# Side-chain changes in a minibinder against an Enterococcus helix-turn-helix protein

The starting design is an 82-residue helical minibinder that rests mainly on its third helix, with support from its second. Its target is a helix-turn-helix conjugative transposon-like domain-containing protein from Enterococcus, possibly a single domain of it.

Target sequence: MSEILDYPNPLLPSQVIVLAANGDRIAVQSVLDYYQKYILKLSLRKGYDENRESITYVDELIRRRLESKLIDKILSFDTTR

Starting design: MSKFKKILNKQKKLIKEYEKALDDEEKIKEVKEKLKEAYSEAEEMKPEYLAIEKGEIKKEKITQKEKDLFLPYFLLIALILQ

Structure prediction before any mutation:
């Protein structure tokens, strides 16, 4: 269940993050894809269905906000030396 | 153990604790407080990390794998703390 989360992930080298911080659009997309499982997990909200039973769903507003925050953090990385 | 490696190990440990606490709101709050501390420590290390990556300073005991993990862990913790 947390195979991507348990250990260092060699699929996203720090150079890709540095490229994304410098504005490379392909690198930005690669970083977003790398964190997609985390973003989705953090976007989950609890609600109730028609039978008043607890359900879990993806809140797209939270998802967009998290993606924007991740991009903001990437782009601000080198400027906070 | 170098300060850089200590910070990496703390990041890794706390991320694992966060994953284990997934459905326990009180444990999640507890781990998030520790993650805030780790994030602050990582921010203090950030100028040194950037200098190492740019080749401006050399740290012979830091492997490429360790350098590759700093940013991914840093960004993940920032995301969790949202």
């Amino acid at each position: 269940m947390s195979e991507i989360l348990d250990y260092p992930n060699p699929l996203l080298p720090s150079q890709v993050i540095v490229l994304a911080a410098n504005g490379d659009r392909i690198a930005v997309q690669s970083v977003l894809d790398y964190y997609q499982k985390y973003i989705l997990k953090l976007s989950l909200r609890k609600g109730y269905d028609e039978n008043r039973e607890s359900i879990t769903y993806v809140d797209e507003l939270i998802r967009r906000r998290l993606e924007s925050k991740l991009i903001d953090k990437i782009l601000s990385f080198d400027t906070t030396r | 153990m170098s300060k850089f490696k200590k910070i990496l190990n703390k990041q890794k440990k706390l991320i694992k604790e966060y994953e284990k606490a997934l459905d326990d709101e009180e444990k999640i709050k507890e781990v998030k407080e520790k993650l805030k501390e780790a994030y602050s420590e990582a921010e203090e290390m950030k100028p040194e990390y950037l200098a190492i990556e740019k080749g401006e300073i050399k740290k012979e005991k830091i492997t490429q794998k360790e350098k590759d993990l700093f940013l991914p862990y840093f960004l993940l913790i920032a995301l969790i703390l949202q």

On helix 3, binder L71, L75, L76 and L79 meet a largely hydrophobic surface that includes target I17, Y35, L42, L70 and I74. On helix 2, binder K46, Y49 and L50 gather around target F77, while binder Y39 hydrogen-bonds to target K73. All structures here are computed, so every effect on binding is a prediction rather than a measurement.

## L50F

In the L50F variant, the binder's predicted hold on the target is essentially unchanged. The ring trades leucine's contacts with target F77 and R81 for target T79, apparently an even exchange. The starting design stays.

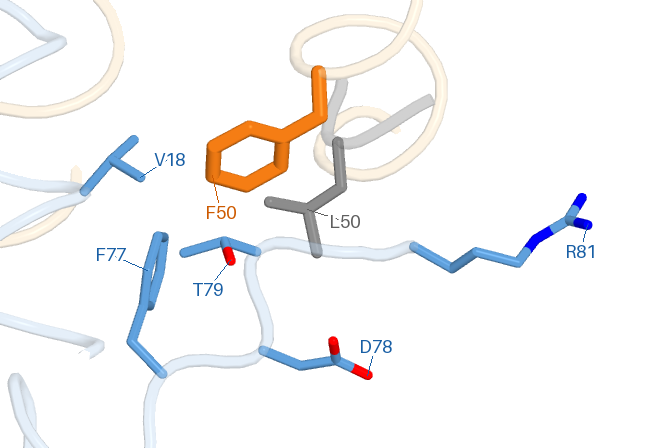
L50F near target F77, T79 and R81, with the old side chain gray, the new one orange and target residues blue. The close-ups each come from a single predicted structure, whose polar contacts are dashed; the text counts only contacts that most of the models share.

## L69Y + L71I

The expected consequence of L69Y + L71I is preserved binding. Tyrosine reaches target P8 and P10 from a position with no steady contact before, and isoleucine keeps leucine's packing against target I17 and F77. Neither change is kept.

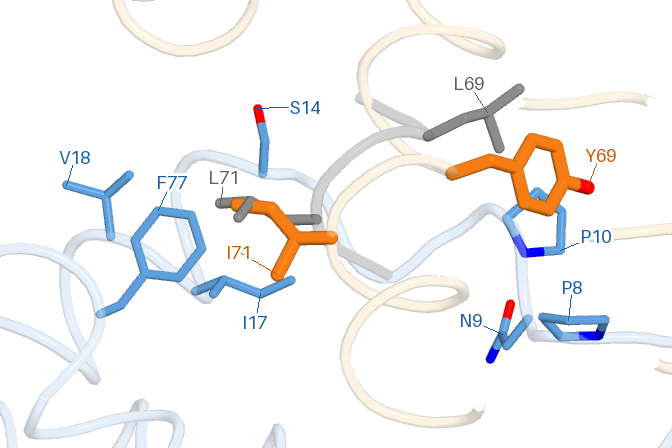
L69Y + L71I with target P8, P10, I17 and F77.

## L75K

Next is L75K, which is predicted to hurt binding severely. The leucine sits among target I17, Y35, K73 and I74, where burying a charge is probably costly. The variant cannot be placed reliably on the target and is discarded.

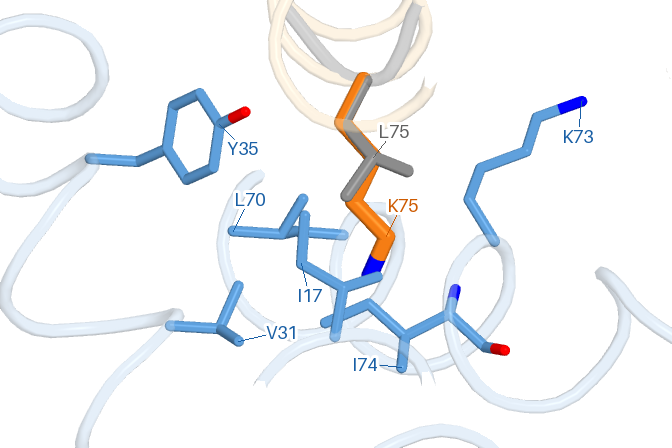
L75K laid onto the earlier design's pose, among target I17, Y35, K73 and I74.

## K16E + L79E

Relative to the best design so far, K16E + L79E reduces modeled binding. Binder K16 only grazes target D6, whereas binder L79 lies against target L42 and L70. A carboxylate would suit those leucines poorly, but the variant's placement is uncertain and neither change is isolated. Both are dropped.

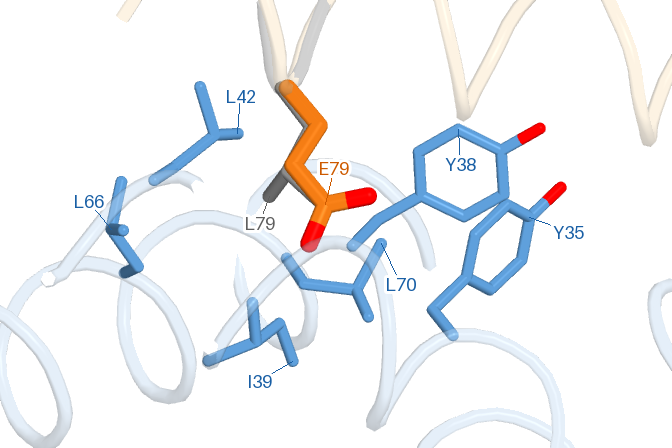
L79E laid onto the earlier design's pose, near target L42, L66 and L70.

## E19L + K46R

E19L + K46R is a probable wash for predicted binding. Leucine removes a negative charge near target D6 and meets target Y38 and K41. Arginine retains lysine's packing and hydrogen bond with target F77 and adds a bond to target T80. These contacts bring no clear benefit, and the pair is set aside.

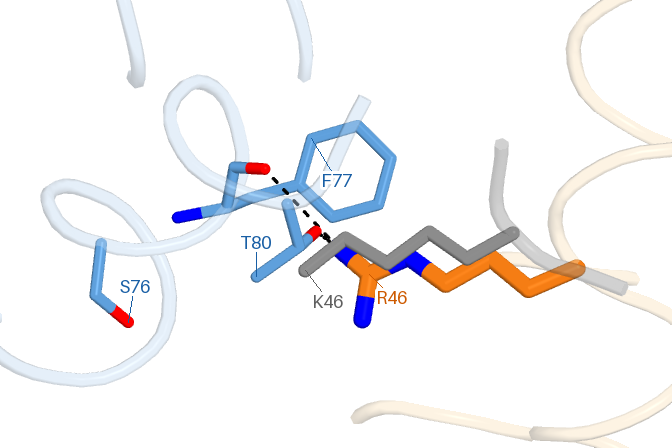
K46R beside target S76, F77 and T80.

## I15T + K67Y

For I15T + K67Y, computed binding is on par with the best design so far. Binder position 15 has no steady partner before or after, and tyrosine gives up only lysine's faint touch on target S14. The starting design remains.

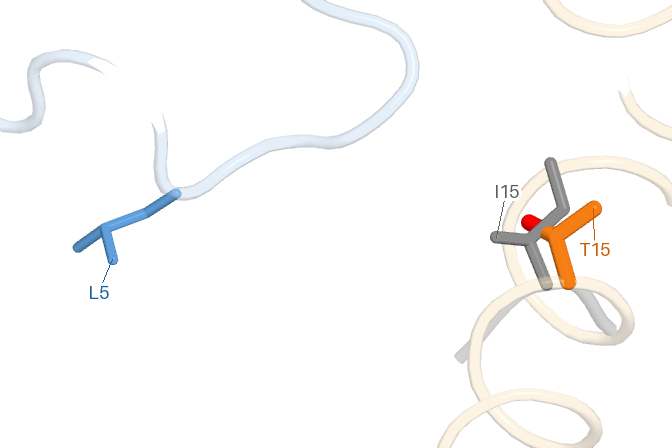
I15T near target L5.

## K46M + L50F

In the K46M + L50F variant, the predicted hold is far stronger. Methionine stays against target F77 but lacks lysine's hydrogen bond to its backbone. Phenylalanine leaves target R81 and spreads over target F77, D78 and T79, and binder E43 gains a salt bridge to target K73.

Because L50F alone is neutral, K46M matters here, although it may need the phenylalanine. A more hydrophobic surround for target F77 is a plausible reason. Both changes are carried forward.

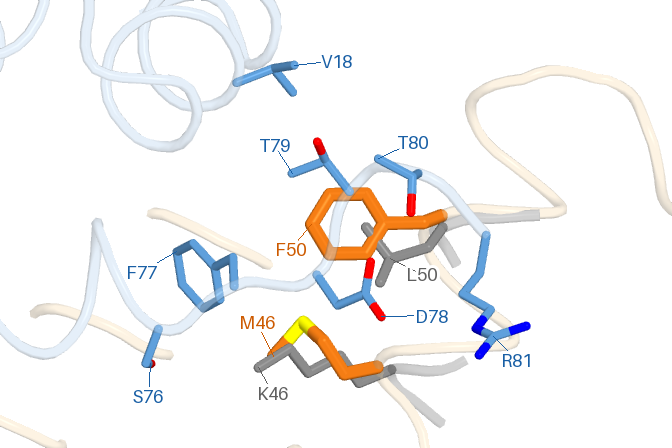
K46M + L50F with target F77, D78 and T79.

## L71E

The modeled consequence of L71E is greatly weakened binding. Glutamate abandons leucine's contacts with target I17 and F77 for target S14. New hydrogen bonds elsewhere apparently cannot replace that hydrophobic packing, and L71 stays.

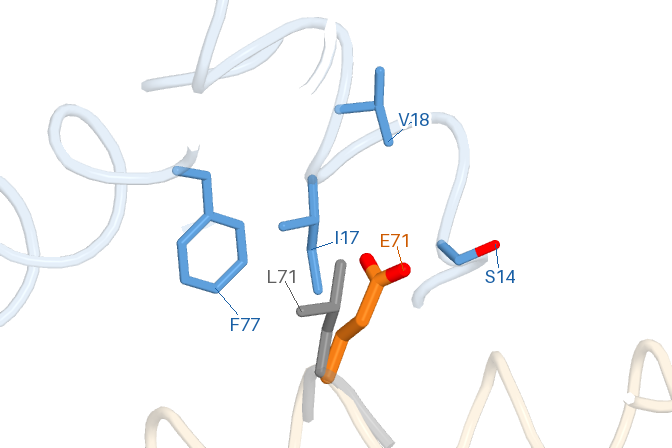
L71E with target S14, I17 and F77.

## E19K + K67I

Next is E19K + K67I, which is expected to hurt binding. Lysine rests on target L5 as glutamate does, and isoleucine brushes target S14 from a previously unengaged position. Binder E53 loses its hydrogen bond to target S14, and binder I80 leaves target L42, which may contribute. The pair is dropped.

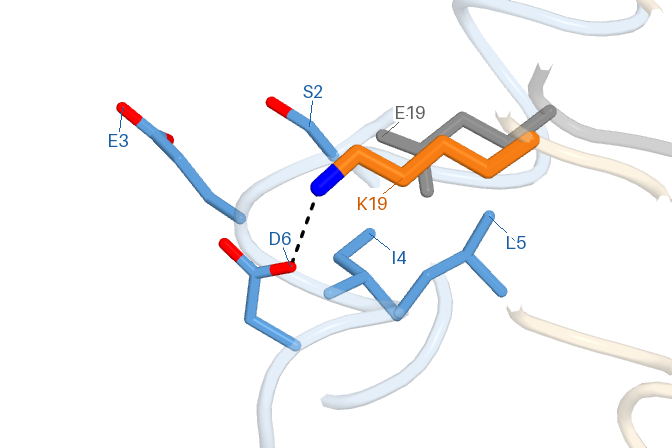
E19K near target S2, L5 and D6.

## E19K

Relative to the best design so far, E19K alone does essentially nothing to predicted binding. Packing on target L5 gives way to a marginal contact with target D6, perhaps too loose for the opposite charges to matter. It is not adopted here.

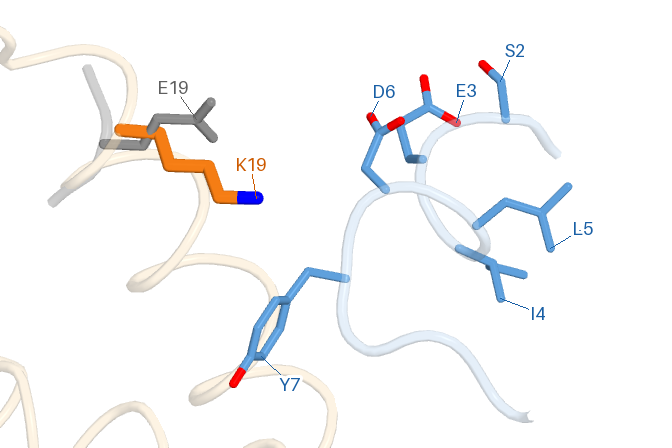
E19K alongside target L5, D6 and Y7.

## F50K + L75I

F50K + L75I is a probable impairment of modeled binding. Lysine keeps target F77 but loses target D78 and T79. Isoleucine holds target I17 and Y35 but no longer reaches target L70, K73, I74 or F77, suggesting that shape matters as well as hydrophobicity. Either change could be responsible, and neither is kept.

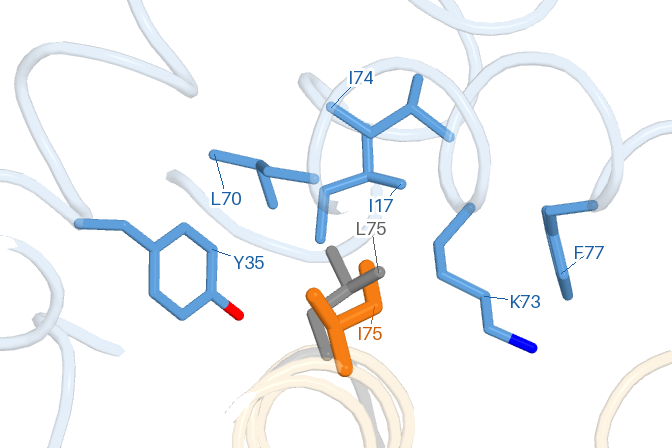
L75I among target I17, Y35, L70, K73, I74 and F77.

## Y49I + Q82P

For Y49I + Q82P, expected binding is level with the best design so far. Isoleucine forfeits only a glancing contact with target S14. Proline replaces glutamine's packing on target L66 and K69 with a backbone hydrogen bond to the latter. Both positions seem tolerant, but the pair is not retained.

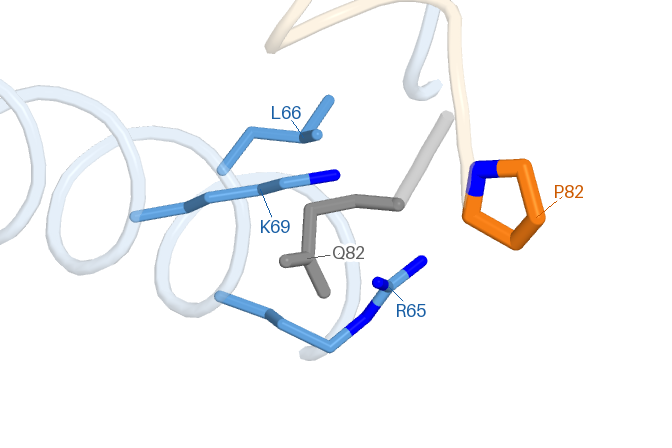
Q82P with target R65, L66 and K69.

## Y39D + M46W

In the Y39D + M46W variant, the computed hold is far weaker. Aspartate turns the hydrogen bond to target K73 into a salt bridge, and tryptophan reaches target R81 as well as F77. However, binder F50 and K54 both lose contacts with target T79. The bulky ring may disturb the fit to this loop, or the tyrosine may be missed. Both changes are rejected.

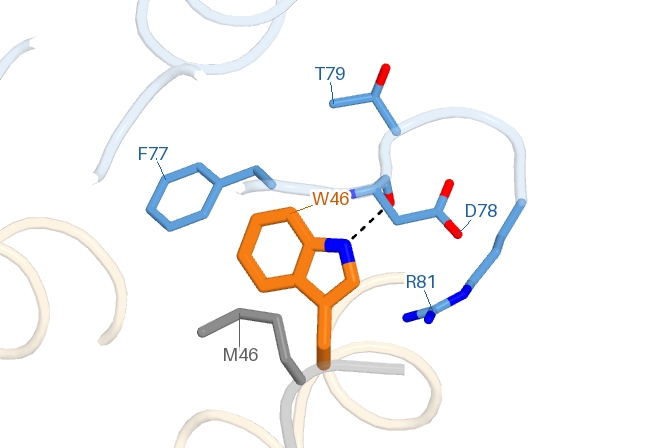
M46W beside target F77, T79 and R81.

## E19G + F50K

The predicted consequence of E19G + F50K is much weaker binding. Glycine only skims target S2 and L5, and lysine swaps the ring's packing across target F77 to T79 for faint contacts with target D78 and R81. Both variants containing F50K fare poorly, which suggests the ring matters, though glycine may also destabilize helix 1. The pair is discarded.

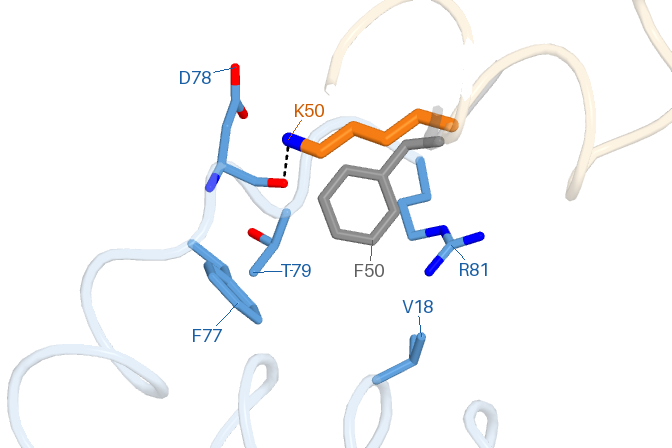
F50K with target F77, D78, T79 and R81.

## K67I

Next is K67I alone, which is predicted to help binding. Lysine has no steady partner and isoleucine scarcely reaches target S14, although neighboring binder D68 now rests against target P13. The contacts do not readily explain the gain, or the earlier loss alongside E19K. K67I is carried forward.

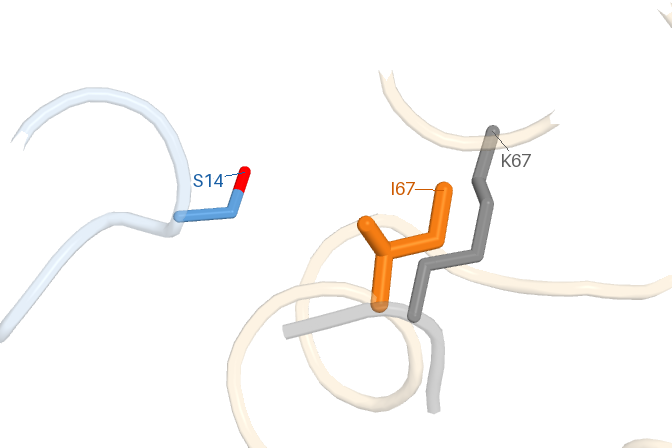
K67I near target S14.

## E19K + P72N

Relative to the best design so far, E19K + P72N improves modeled binding. Lysine loses glutamate's hydrogen bond to target S2 and finds no steady replacement. Asparagine gives up proline's packing on target I17, keeps the backbone hydrogen bond to target Y35, and adds bonds to target Y34 and the backbone of target L12.

Satisfying these polar groups beside the hydrophobic patch is a likely explanation, although P72N is not tested alone. Both changes are carried forward.

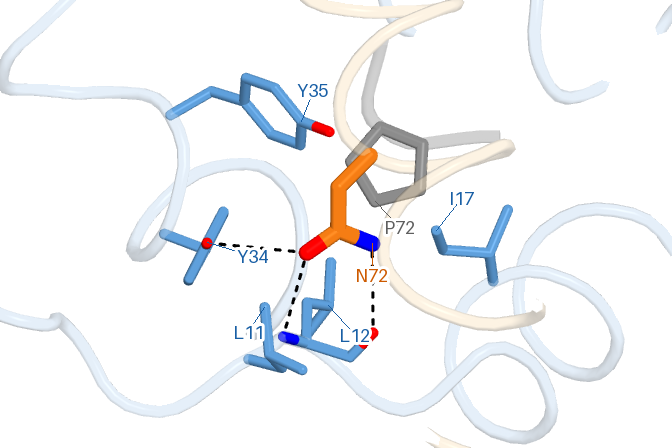
P72N with target L12, I17, Y34 and Y35.

## Y49N + K54Y

Y49N + K54Y probably impairs predicted binding. Asparagine loses a light touch on target S14. The new tyrosine meets target V18, but of lysine's hydrogen bonds to the backbone of target T79 and T80 it keeps only the former. Binder L71 also comes away from target I17 and F77, a possible source of the loss. Neither change is kept.

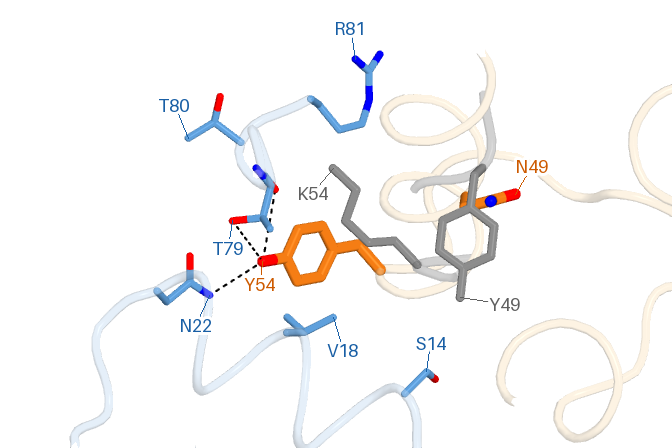
Y49N + K54Y with target S14, V18, T79 and T80.

## The final design

The best design overall carries E19K + K46M + L50F + K67I + P72N. It is predicted to bind far better than the start, with a confidently modeled interface.

Final sequence: MSKFKKILNKQKKLIKEYKKALDDEEKIKEVKEKLKEAYSEAEEMMPEYFAIEKGEIKKEKITQKEIDLFLNYFLLIALILQ

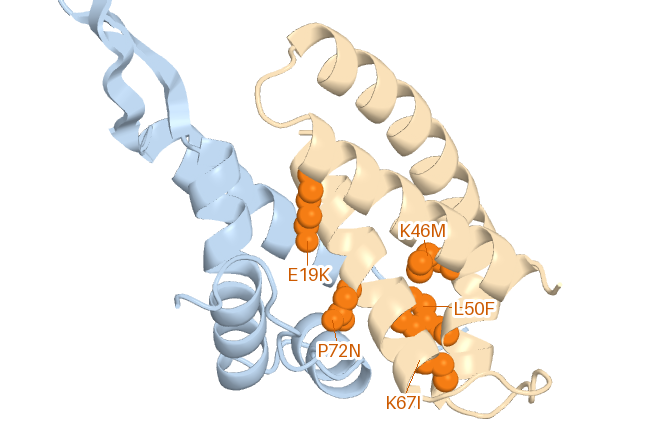
The final complex, with the target pale blue, the binder pale orange and side chains that differ from the start as orange spheres.

## What this target wants from a binder

The predictions favor aliphatic side chains at binder positions 71, 75 and 79, covering target I17, Y35, L70, I74 and F77. Leucine serves at all three. Isoleucine appears acceptable at 71 but doubtful at 75.

Near the target loop that begins at F77, they favor binder M46 and F50 together, although M46 has no steady target contact in the final model. Around the hydrophobic center, the preferred design supplies polar partners: binder N72 for target L12 and Y34, binder Y39 and E43 for target K73, binder E53 and D68 for target S14, and binder K54 for the backbone of target T79 and T80. Isoleucine at binder position 67 is favored in some combinations only.

The predictions argue most clearly against charge at binder positions 71 and 75. Paired changes also caution against glutamate at 79, lysine at 50, Y39D + M46W and Y49N + K54Y. Extra contacts at the rim often leave predicted binding unchanged, so preserving the central packing comes first.